The starting design is an antibody Fv that sits across a largely helical, acidic face of its target, a PqqD family peptide modification chaperone from Halobacillus.

Target: MRPLLKRKKQYEVVEMDKEWMVLDLEAYTITTLNEVGSFCWSILHEDKSLEDMVEMVAEEYRMEPRDVEHDVTLFINKMKHVGLIEHVS

Starting design: VH: EVKLVESGGGLVKPGGSLKLSCAASGFELQYYGMSWIRQTPEKRLEWVATISSMTQATYYPDSVKGRFTISKDNARNTLYLQMSSLRSGDTALYYCTRLQVTVSGLDVWGQGTTVTVSS VL: DVLMTQTPLSLPVSLGDQASISCRSSQSLLRSNGINRLEWYLQKPGQSPKLLIYKASNRASGVPDRFSGSGSGTDFTLKISRVEAEDLGVYYCFQRLYGTYTFGSGTKLEIK

Every structure and binding effect here is computed rather than measured. Numbering is sequential along each chain; binder residues are marked VH or VL, and unmarked ones belong to the target.

VH Met54 rests against Trp20 and Phe39, while its neighbours VH Ser53 and VH Thr55 hydrogen-bond to Glu60. CDR-H3 lies along the helix carrying Glu55 and Glu59, where VL Arg37 and VL Arg96 supply countercharges, and CDR-L1 holds the loop around Glu64.

In the first trial, the binder bearing threonine in place of VH Tyr31 and aspartate in place of VL Gly99 is predicted to engage the target less tightly than the starting design does. The tyrosine's packing against Ser42 and His45 may be missed, but no reliable pose emerges to show it.

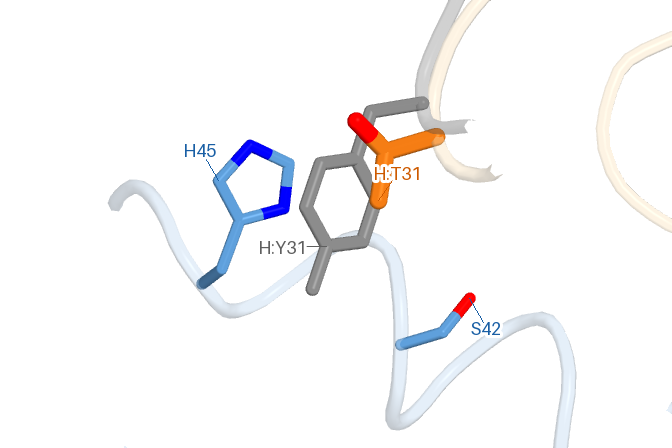
Threonine (orange) in place of VH Tyr31 (gray), with target Ser42 and His45 (blue). Dashes in these pictures mark polar contacts in a single prediction; some don't hold up in repeat predictions, and the text doesn't count them.

Next comes glutamate in place of VL Arg37, and predicted binding persists essentially unchanged. Salt bridges to Glu55 and Glu59 disappear, but VL Lys55 picks up Glu55, perhaps compensating. The mutation is not kept.

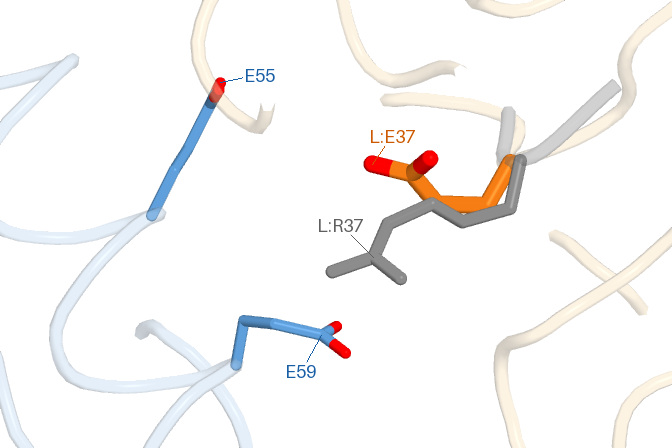
Glutamate in place of VL Arg37, with Glu55 and Glu59.

With arginine in place of VH Thr102, and valine, tyrosine and leucine in place of VL Arg31, VL Ser32 and VL Tyr98, the computed consequence is greatly weakened binding. The pose is uncertain, though the original VL residues bond to the stretch from Arg62 to Arg66, a hold that probably suffers.

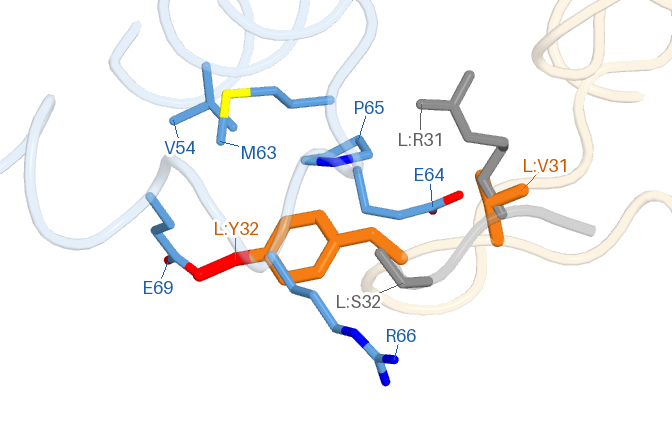
Tyrosine and valine in place of VL Ser32 and VL Arg31, around Glu64.

Putting histidine in place of VH Leu99, and lysine, tyrosine and arginine in place of VL Arg31, VL Ser32 and VL Tyr98, is expected to strongly disfavor complex formation. Lysine retains the charge that pairs with Glu64, which seems insufficient here, but the new contacts cannot be placed reliably.

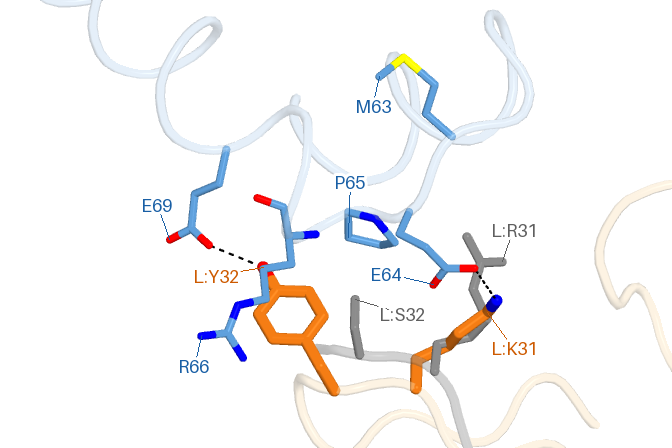
Tyrosine and lysine in place of VL Ser32 and VL Arg31, around Glu64.

If phenylalanine goes in place of VH Met54, predicted binding goes up sharply. The ring keeps methionine's contacts with Trp20 and Phe39, gives up Ser42, and adds packing against Lys18, Ser38 and Glu60. A broad, rigid, nonpolar face probably suits this aromatic patch better than a flexible chain. This becomes the best design so far.

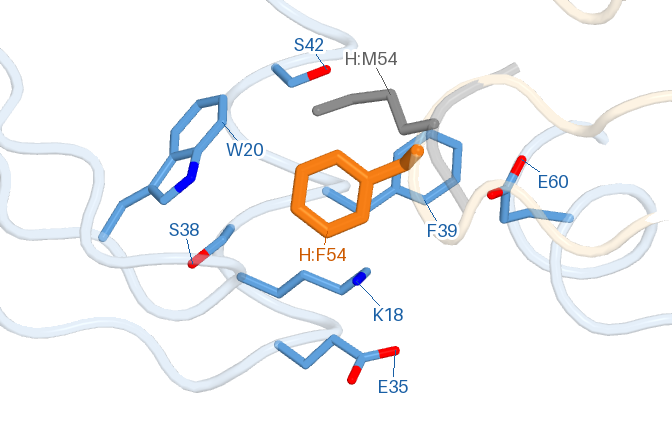
Phenylalanine in place of VH Met54, with Trp20, Ser38 and Phe39.

With lysine, isoleucine and aspartate in place of VH Tyr31, VH Ser53 and VH Thr102, and methionine in place of VL Asn33, the design is predicted to bind worse. Methionine packs more widely, but serine's side-chain bond to Glu60 is gone, and CDR-H3 loses packing against Glu55, Met56 and Glu59.

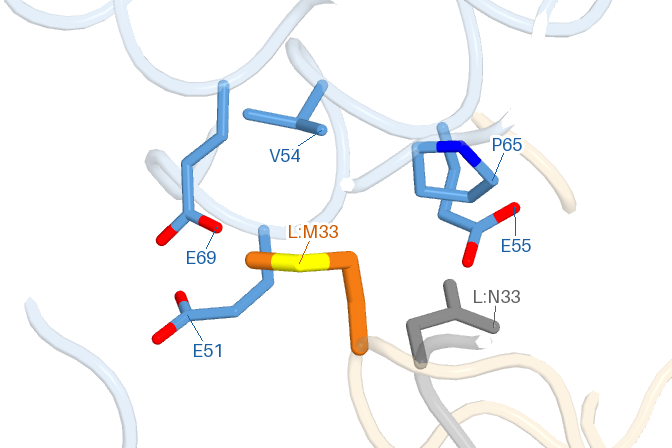
Methionine in place of VL Asn33, with Val54, Glu55 and Pro65.

The binder bearing aspartate in place of VL Gly99, now alone, is expected to engage the target about as tightly as the best design so far does. Either residue only grazes Arg62, and glycine stays. This hints that threonine causes the first trial's loss, although the background differs.

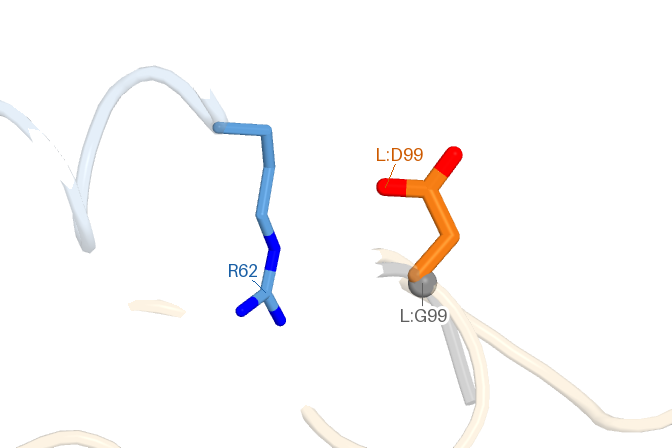
Aspartate in place of VL Gly99, with Arg62.

For phenylalanine in place of VH Tyr31 and tyrosine in place of VL Arg37, computed binding improves. Phenylalanine keeps His45 and releases Ser42, which VH Phe54 now contacts. Tyrosine exchanges arginine's salt bridges for a hydrogen bond to Glu55. Neither mutation can claim the gain alone, and both carry forward.

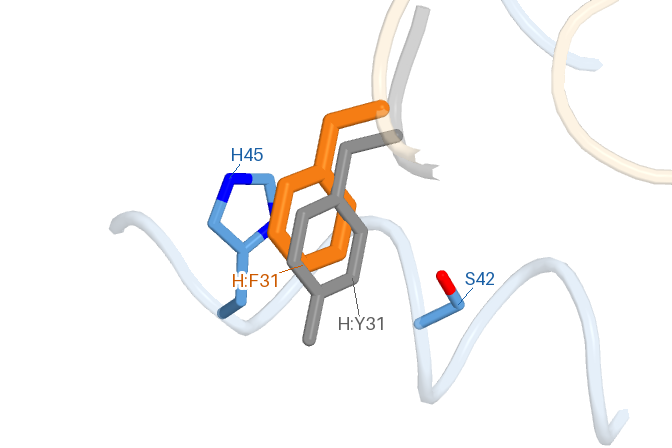
Phenylalanine in place of VH Tyr31, with Ser42 and His45.

Asparagine in place of each of VH Phe31, VH Ser53 and VL Arg96, with lysine in place of VH Thr55, brings much weaker predicted binding. Backbone bonds to Glu60 survive, but the hydroxyl bonds go, as does the arginine's salt bridge to Glu59. These adjacent carboxylates are probably left short of partners.

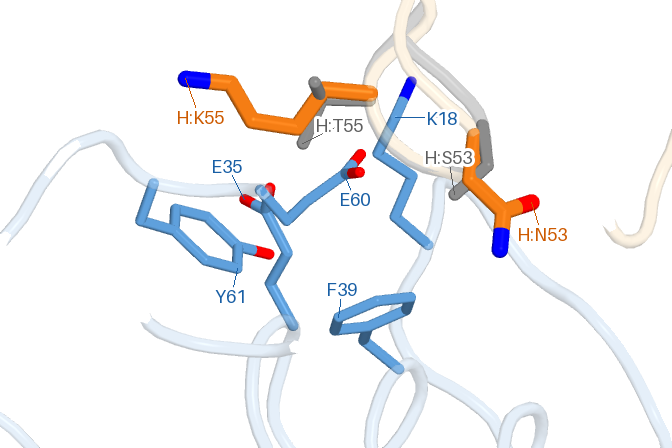
Lysine and asparagine in place of VH Thr55 and VH Ser53, around Glu60.

Histidine, tyrosine and tryptophan in place of VH Ser53, VH Phe54 and VH Tyr59, with histidine in place of VL Asn33, are predicted to strongly disfavor the complex. Most packing persists, but VH His53 leans on Phe39 and no longer bonds to Glu60 at all, a plausible contributor.

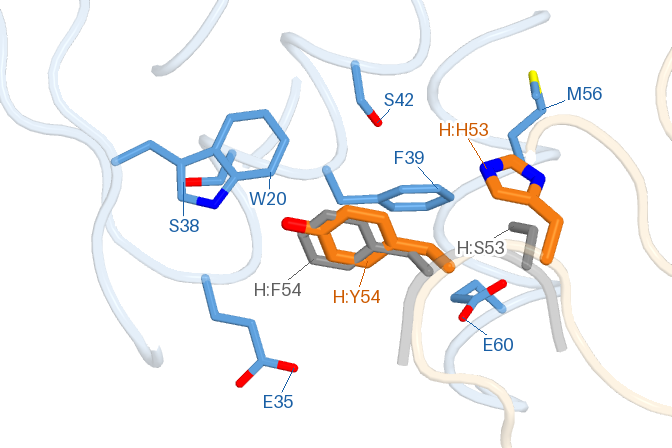
Tyrosine and histidine in place of VH Phe54 and VH Ser53, with Phe39 and Glu60.

If tyrosine, methionine and alanine go in place of VH Phe31, VH Phe54 and VH Thr102, and valine in place of VL Arg96, modelled binding falls steeply. There is no dependable structure, but this set undoes the favorable ring beside Trp20 and removes a charge partner of Glu59.

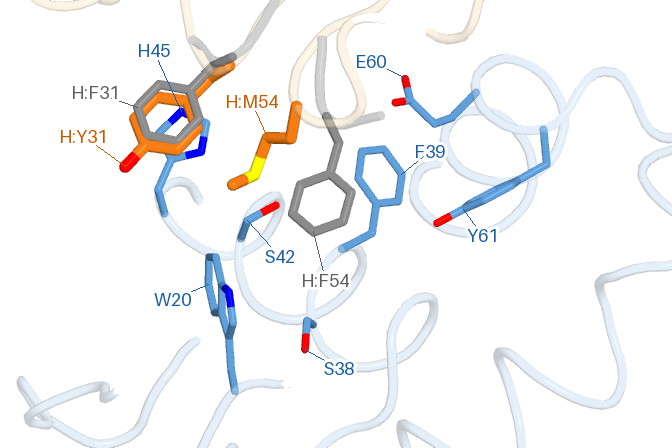
Methionine and tyrosine in place of VH Phe54 and VH Phe31, with Trp20, Phe39 and His45.

With aspartate in place of both VH Thr55 and VH Thr102, the design is expected to bind far worse. VH Asp55 trades a hydroxyl bond to Glu60 for negative charge near Glu35 and Glu60. VH Asp102 pairs with Lys48 but sits close to Asp52. Repulsion probably outweighs the new salt bridge.

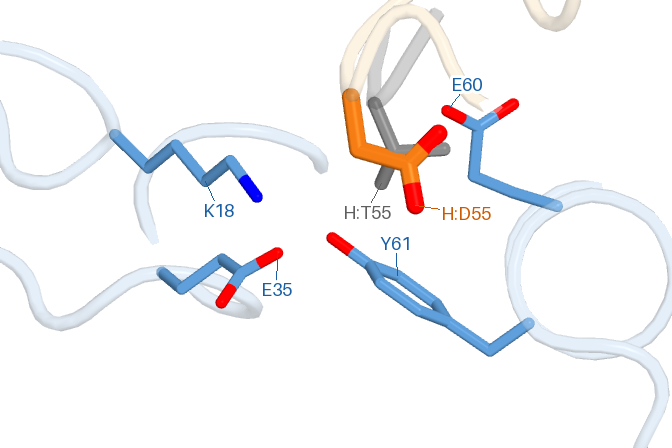
Aspartate in place of VH Thr55, with Glu35 and Glu60.

The binder bearing tyrosine in place of VL Arg31 is predicted to engage the target far less tightly than the best design so far does. The ring still lies against Glu64 and Pro65, but the Glu64 salt bridge and the bond to the Met63 backbone vanish. VL Ser32 also loses its hydrogen bonds, suggesting that arginine positions its neighbour.

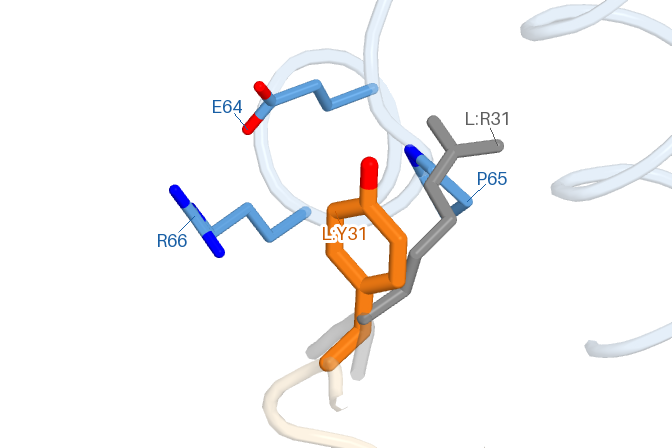
Tyrosine in place of VL Arg31, with Glu64, Pro65 and Arg66, the old binder overlaid on the new pose.

For phenylalanine in place of VH Thr102 and asparagine in place of VL Arg96, computed binding deteriorates greatly. The ring keeps Asp52 and swaps Met56 for Lys48, while the short, neutral asparagine scarcely reaches Glu59. The lost salt bridge is a likely cause, though it is not isolated.

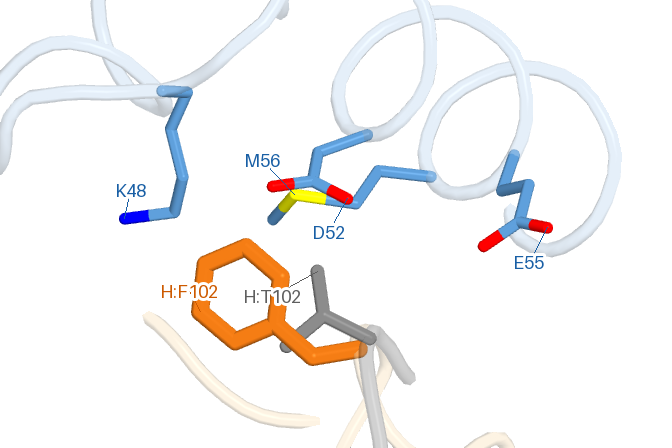
Phenylalanine in place of VH Thr102, with Lys48, Asp52 and Met56.

The predicted consequence of leucine in place of VH Ser53 and threonine in place of VL Asn33 is much weaker binding. Threonine preserves the Pro65 contact. Leucine reaches Phe39, but its side chain cannot bond to Glu60, and VH Phe54 loses Ser42, perhaps through crowding.

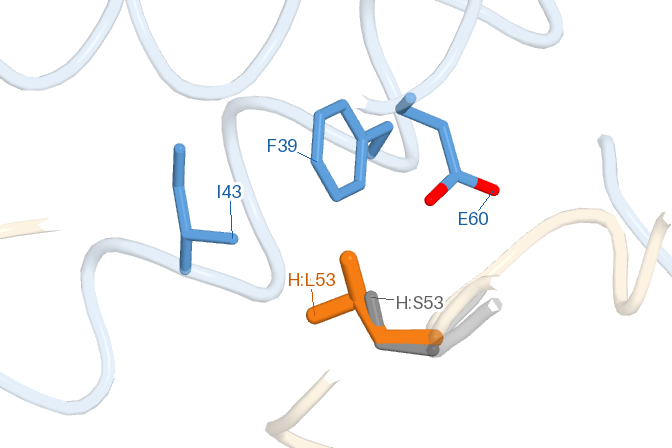
Leucine in place of VH Ser53, with Phe39 and Glu60.

Lysine in place of VH Ser53, with glutamine in place of VL Tyr98, is expected to disfavor complex formation. Neither VL residue makes a lasting contact, which points toward the lysine. Despite its charge, it lies against Phe39 without forming a salt bridge to Glu60.

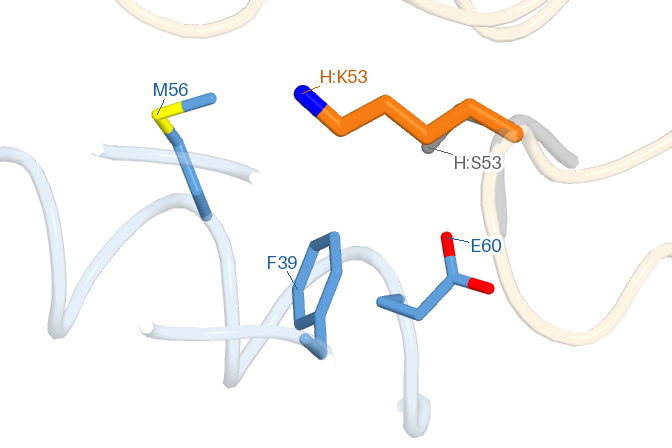
Lysine in place of VH Ser53, with Phe39, Met56 and Glu60.

If arginines go in place of VH Gln30 and VH Ser52, and glycines in place of VH Gln56 and VH Ser104, predicted binding goes up. VH Arg30 reaches from a previously idle position to pair with Glu15. VH Arg52 exchanges a hydrogen bond to Glu60 for a salt bridge and backbone contact with Glu59, despite nearby Arg62. The glycines make little or no contact but might affect loop shape, so the credit cannot be divided. All four carry forward.

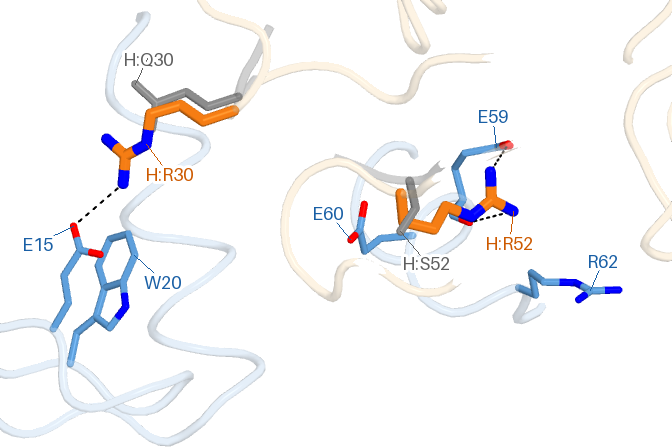
Arginines in place of VH Ser52 and VH Gln30, with Glu15, Glu59 and Arg62.

With histidine in place of VH Phe54, the design is predicted to bind worse. Histidine stays against Trp20 and Phe39 and adds hydrogen bonds to Ser38 and the Phe39 backbone, but loses Lys18. Those bonds apparently do not repay the cost of a smaller, more polar ring, and phenylalanine stays.

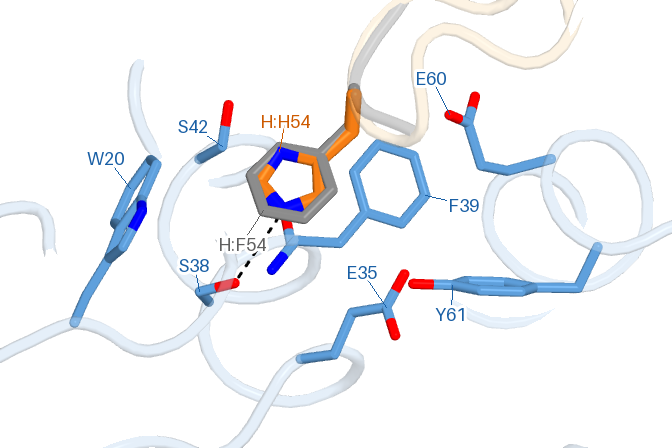
Histidine in place of VH Phe54, with Trp20, Ser38 and Phe39.

The best design overall carries VH Arg30, VH Phe31, VH Arg52, VH Phe54, VH Gly56, VH Gly104 and VL Tyr37. It has a confidently modelled interface and is predicted to bind far better than the start.

Final design: VH: EVKLVESGGGLVKPGGSLKLSCAASGFELRFYGMSWIRQTPEKRLEWVATIRSFTGATYYPDSVKGRFTISKDNARNTLYLQMSSLRSGDTALYYCTRLQVTVGGLDVWGQGTTVTVSS VL: DVLMTQTPLSLPVSLGDQASISCRSSQSLLRSNGINYLEWYLQKPGQSPKLLIYKASNRASGVPDRFSGSGSGTDFTLKISRVEAEDLGVYYCFQRLYGTYTFGSGTKLEIK

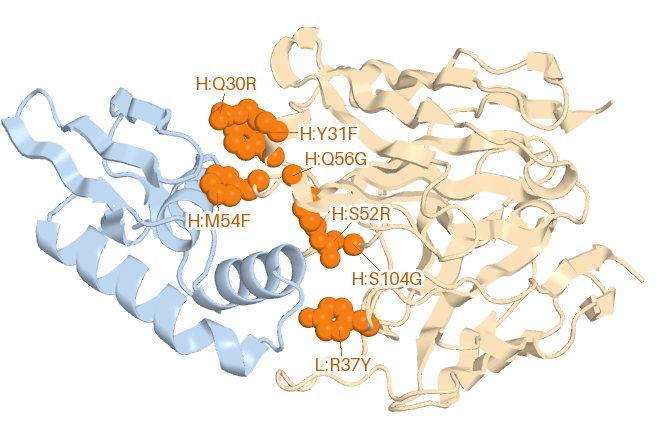
The final complex, with target pale blue, binder pale orange and mutated side chains as orange spheres.

Against this target, the predictions favor a nonpolar ring on Trp20 and Phe39, surrounded by well-placed partners for the glutamates. Single mutations give the firmest evidence: phenylalanine at VH 54 outperforms methionine and histidine, and arginine at VL 31, paired with Glu64, far outperforms tyrosine. Grouped mutations support small hydroxyl side chains at VH 53 and VH 55 for Glu60, serine at VL 32 for Glu64, and arginine at VL 96 for Glu59. More tentatively, they favor arginines at VH 30 and VH 52, phenylalanine at VH 31 and tyrosine at VL 37.

The predictions argue against bulk at VH 53, against acids at VH 55 and VH 102 together, and against trading the key polar bonds for packing alone. Positive charge seems to help only where it is well placed: it is dispensable at VL 37 and appears to be no substitute for serine at VH 53.